Engineer: The target is the DNA repair protein RecO from Acholeplasmataceae, possibly a single domain of it.

Its sequence: MENRLEGIVLKVQSYKENDRLVFLYTKRGFITLVAKGSQKVTSPLRTIAQYMNLIEFKDSKDKNMFMMQDAKLIYDFQHIKSDYYELKEASIMLNWIQRFITNNDSHDEIYTLIREALLDYKKECVLSFSFKLLKYIGYPIQLKADGRPIKGLSLTKRSIIYLEENEKINLNLVETTQLLKLTYLSYDKIEKIEDELYNKLKSFLYDYLEYHTDIKLT

The starting minibinder, 63 residues long: MRDEAEAELRRRIERFLESDEDEASLREIQRFAREHGFDDEDVAALFLIAALERLMYRRRRRR

Computed backbone of the complex, before any changes:
Amino acid sequence: MENRLEGIVLKVQSYKENDRLVFLYTKRGFITLVAKGSQKVTSPLRTIAQYMNLIEFKDSKDKNMFMMQDAKLIYDFQHIKSDYYELKEASIMLNWIQRFITNNDSHDEIYTLIREALLDYKKECVLSFSFKLLKYIGYPIQLKADGRPIKGLSLTKRSIIYLEENEKINLNLVETTQLLKLTYLSYDKIEKIEDELYNKLKSFLYDYLEYHTDIKLT
Amino acid sequence: MRDEAEAELRRRIERFLESDEDEASLREIQRFAREHGFDDEDVAALFLIAALERLMYRRRRRR
């Protein structure tokens, strides 16, 4: 019985004279493949082993670095890659994987999140994936939903703020509602977001991550 | 599958908020959610979204 694994290519790097290292994110975490001979223009691995491709390959259980064997392209996402601004925005999700995910994370669930975001891609998926990811990296936004009237959401408290609370908010009611939809609804249920609101929520996300992780994201 | 269950869960929550605010109806919503892989936080979030949407819809119709 042949064991196969799929993954998303995060990075490709020259290795020795003719080879490449292919860095993947998978259901079991980060894997590095040696793509033998793939620097050669005649190699079929050259087109398969490219950034953001979804690929399938023969798995070598209990190893995180091994030779790429029996590789097959599942999806190349050309509709994303052919537009500079689409590619730049979608790449934010891959950057979060590389920056924040460690060996002890829930890779099966996280991989499913990014795989679905890419396969059903729209701009709003970038924010939706990002907010969904927060709980897996240890910075969930706390709901405390108990029926009290809501004021908005606080960056520093990582929490919904109720009208009765004497706390500062960073997002108002409308903005908070949209953030909740992005966090908790499946990608196909997320509707188009006006650019001003999208940019406000993206700015909030960056401020949130910088404040709570102490990582500079400029 | 999960997408269809999410849609049905949201419909049940909307009906509950509209008219059926009894404990038996709430328990059935919670049972349905657990059977389809939605935890308590997911359910709380879906209730909150539904309540907020109802509030914003009513404000737009007041004239």

Where is the site?

Analyst: It runs along a target helix bearing L173, V174, T177, L180, K181 and Y184, and takes in nearby residues such as I150, L185, S186 and D188. The binder faces it with helices 1 and 3. Every structure and binding effect here comes from computation, not measurement.

Engineer: The first candidate is D3S, in helix 1, where D3 lies near the target's D188. Is that predicted to harm or help the complex?

Analyst: It is predicted to help, so this becomes the parent, the design that new substitutions build on and are compared with. S3 hydrogen-bonds to D188, and the gain probably comes from removing repulsion between two negative charges.

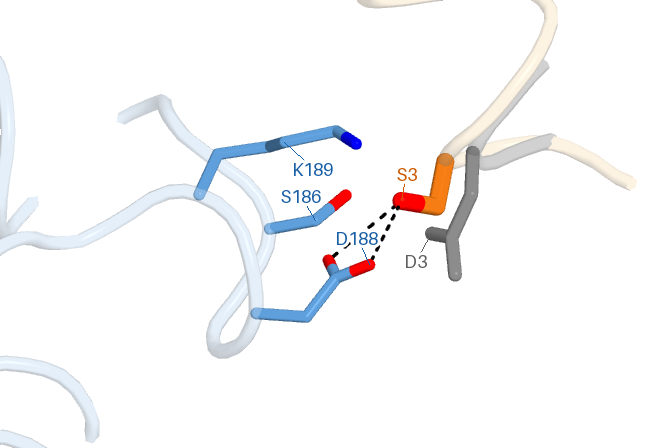
D3S is shown with the old side chain gray, the new one orange, and target residues S186, D188 and K189 blue. These views use one predicted model apiece and draw its polar contacts as dashes; the text follows the consensus of the predictions, so the two can differ.

Engineer: In helix 3, L55 only grazes the target's L173. Is the L55Q variant worse at binding than the parent?

Analyst: No, it is predicted to be equivalent, and L55 stays. The glutamine rests against target P149 and L173 and hydrogen-bonds to the backbone of I150. Those contacts may only repay the cost of taking a polar group out of water.

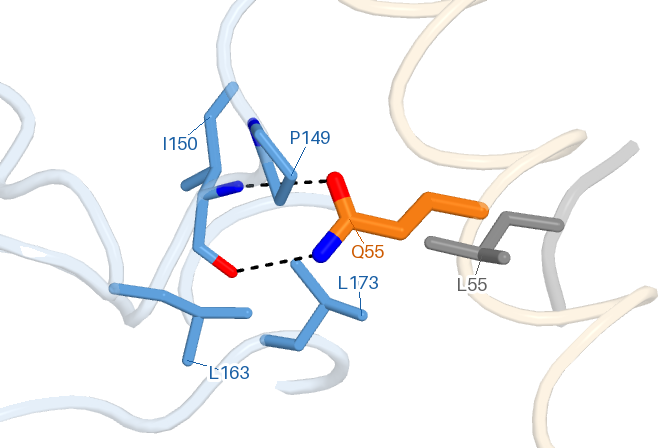
L55Q is shown with target residues P149, I150, L163 and L173.

Engineer: A45, also in helix 3, sits against the target's Y184. Does the A45E variant bind more tightly than the parent?

Analyst: No, predicted binding is far weaker, so alanine is kept. The complex cannot be modelled reliably, leaving no new contacts to read. A longer, charged side chain probably fits poorly so close to the tyrosine ring.

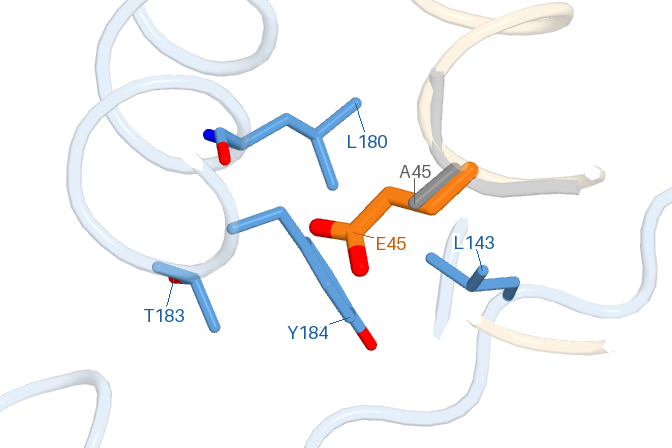
A45E is overlaid on the parent's pose, with target residues L143, L180, T183 and Y184.

Engineer: Nearby, the binder's D42 just brushes that tyrosine. After D42V, does binding go down?

Analyst: No, it stays level in the prediction, and the parent is unchanged. Valine is just as marginal a neighbour of Y184, which suggests this position contributes little.

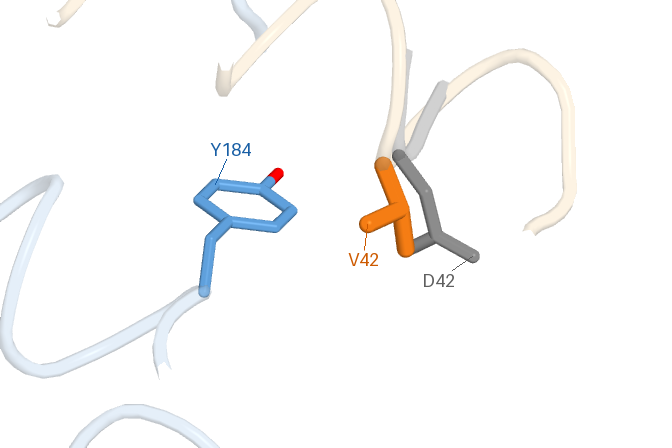
D42V is shown beside target residue Y184.

Engineer: Back in helix 1, S3 has its hydrogen bond to target D188. Does S3K make the association less stable?

Analyst: No, computed stability is about the same, so serine remains. The lysine lies against D188 and forms a salt bridge with the target's D120. Since serine and lysine fare alike, losing the original aspartate seems to matter more than which contact replaces it.

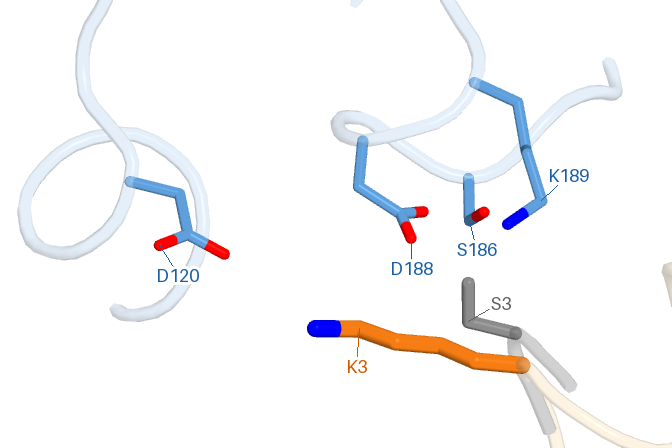
S3K is shown with target residues D120, S186, D188 and K189.

Engineer: A45F replaces the binder alanine that meets target Y184 with an aromatic residue. Harmful or helpful?

Analyst: It is predicted to be very harmful and is dropped. No trustworthy binding arrangement emerges. With glutamate and phenylalanine both faring so badly, the likely problem is size: there seems to be little room beyond a methyl group.

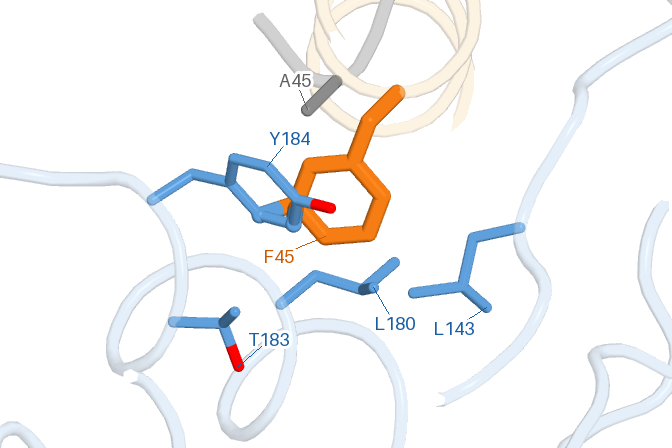
A45F is shown with target residues L143, L180, T183 and Y184.

Engineer: E41, in helix 3, leans on target Y184 and hydrogen-bonds to it. Does the E41W candidate bind worse than the parent?

Analyst: Yes, it is predicted to be worse, so E41 stays. Tryptophan reaches the target's L143 but gives up both interactions with Y184. The new hydrophobic contact apparently cannot make up for them.

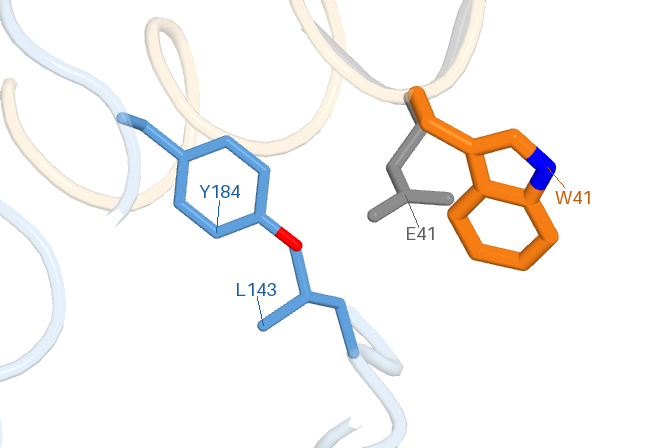
E41W is shown with target residues L143 and Y184.

Engineer: L46, on the same helix, makes only glancing contact with target L185. Does L46V tighten binding?

Analyst: No, modelled binding is weaker, and leucine is retained. Valine has no consistent contact with the target, and the binder's R10, in helix 1, loses its own contact with L185. The leucine may act indirectly, helping to hold R10 in place.

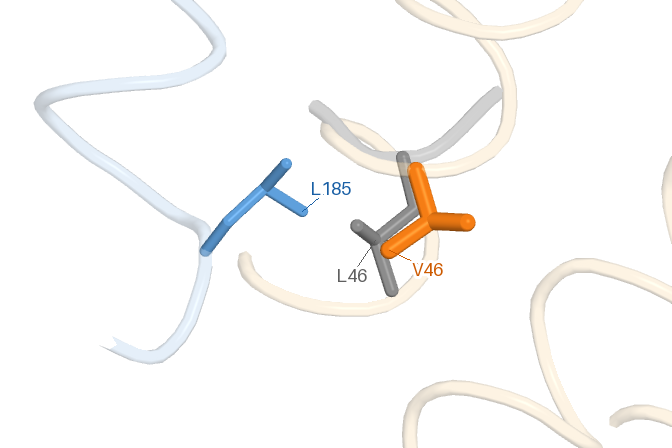
L46V is shown beside target residue L185.

Engineer: Further along helix 3, M56 lies against the target's V174 and T177. Does binding drop after M56Q?

Analyst: No, it is expected to hold level, so the parent stands. Glutamine keeps the V174 contact and hydrogen-bonds to T177, plausibly an even trade of some hydrophobic contact for a polar one.

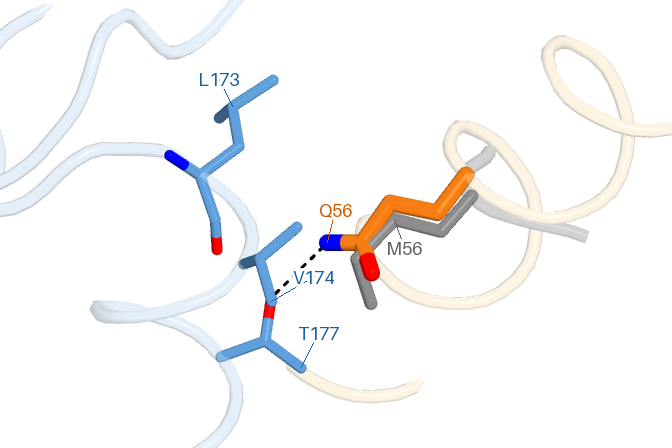
M56Q is shown with target residues L173, V174 and T177.

Engineer: R59, late in helix 3, scarcely reaches target L173. Does R59F destabilize the association?

Analyst: No, predicted stability is much the same, and the substitution is not adopted. The phenylalanine finds no lasting partner on the target, so the position is probably too peripheral for a hydrophobic ring to pay off.

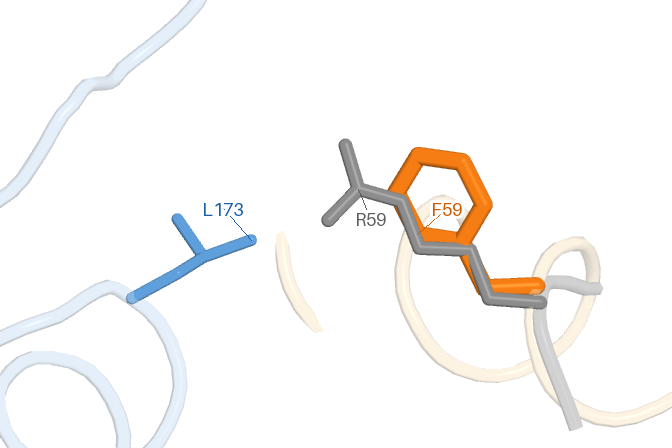
R59F is shown beside target residue L173.

Engineer: In helix 1, A7 skims the target's K189. Does A7S hurt or help?

Analyst: Neither; the prediction is roughly neutral, and alanine stays. Serine does hydrogen-bond to K189, but at the rim of an interface, water may serve the lysine just as well.

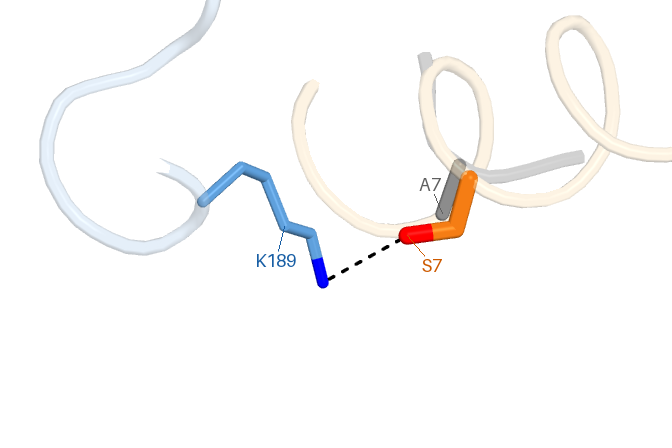
A7S is shown beside target residue K189.

Engineer: E53, in helix 3, lies along target K181 and forms a salt bridge with it. Is E53W worse at binding than the parent?

Analyst: Yes, it is predicted to be far worse and is discarded. The binder cannot be placed on the target with any certainty. Tryptophan removes the charge and adds bulk, and either could be responsible.

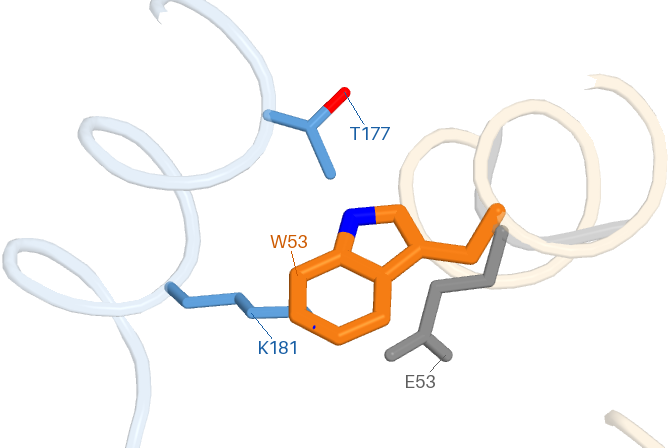
E53W is overlaid on the parent's pose, with target residues T177 and K181.

Engineer: M56I changes the binder methionine that touches target V174 and T177. Does this candidate bind more tightly?

Analyst: Yes, tighter binding is predicted, and it becomes the parent, carrying D3S/M56I. Isoleucine touches the same residues, so the contacts alone do not explain the gain. Being less flexible than methionine or glutamine, it may lose less freedom on binding.

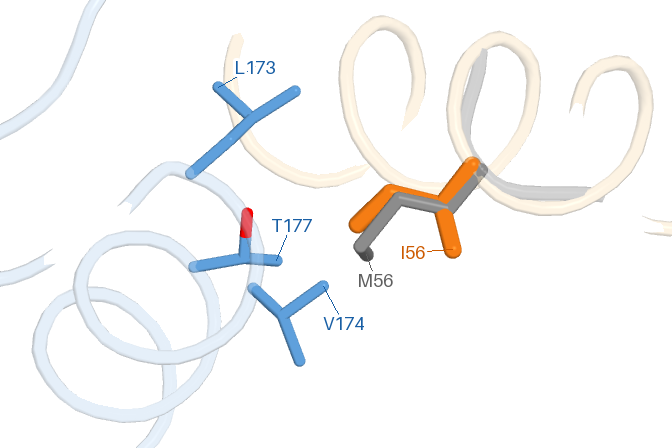
M56I is shown with target residues L173, V174 and T177.

Engineer: One helical turn earlier, the binder's L52 rests on target L173 and T177. After L52A, does binding go down?

Analyst: No, predicted binding goes up instead, and L52A joins the parent. Alanine keeps only the T177 contact. Meanwhile the binder's L48 leaves target L180 and settles among L143, I150 and Y162. The smaller side chain may let helix 3 seat itself better.

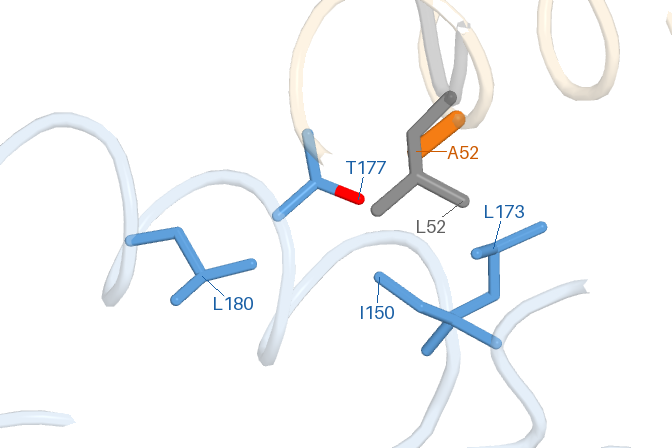
L52A is shown with target residues I150, L173, T177 and L180.

Engineer: E53Q puts an amide in place of the binder carboxylate that pairs with target K181. Does it make the association less stable?

Analyst: Yes, far less stable by computation, so E53 stays. No dependable model of the complex results. Glutamine is nearly the size of glutamate, which points to the lost charge as the problem it shares with tryptophan.

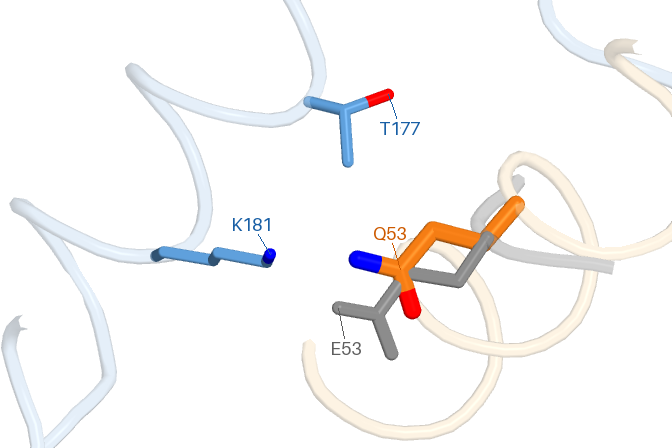
E53Q is overlaid on the parent's pose, with target residues T177 and K181.

Engineer: Which design comes out best overall?

Analyst: D3S/L52A/M56I. It is predicted to bind far better than the starting design, and its interface is modelled with confidence.

Its sequence: MRSEAEAELRRRIERFLESDEDEASLREIQRFAREHGFDDEDVAALFLIAAAERLIYRRRRRR

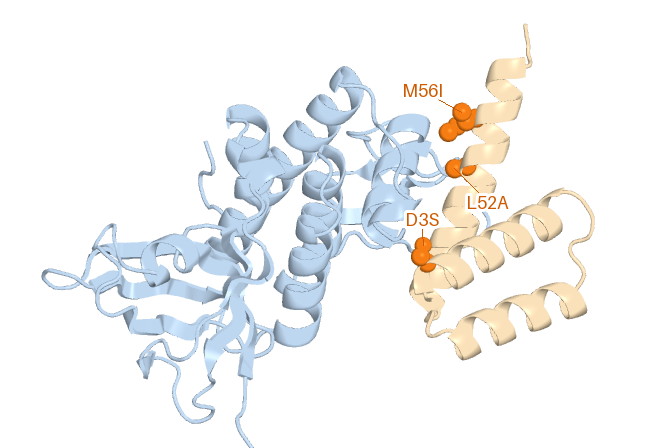
The whole final complex is shown with the target pale blue, the binder pale orange and the D3S/L52A/M56I side chains as orange spheres.

Engineer: What does this target want from a binder?

Analyst: The predictions favor a largely hydrophobic face on helix 3, with side chains sized to fit. L48 meets the target's L143, A145, I150 and Y162, while I49 covers target L180 and K181. Alanine suits position 45, against target Y184, and position 52, against target T177. At 56, facing target L173, V174 and T177, isoleucine is favored over methionine or glutamine.

They also favor glutamates at binder positions 53 and 41, for the salt bridge to K181 and the hydrogen bond to Y184. In helix 1, E6 hydrogen-bonds to target S186 and R10 lies against target L185, apparently supported by the binder's L46. Position 3 can be serine or lysine.

The things to avoid are aspartate facing target D188, tryptophan at binder position 41, valine at 46 and, above all, bulk at 45 or loss of the negative charge at 53.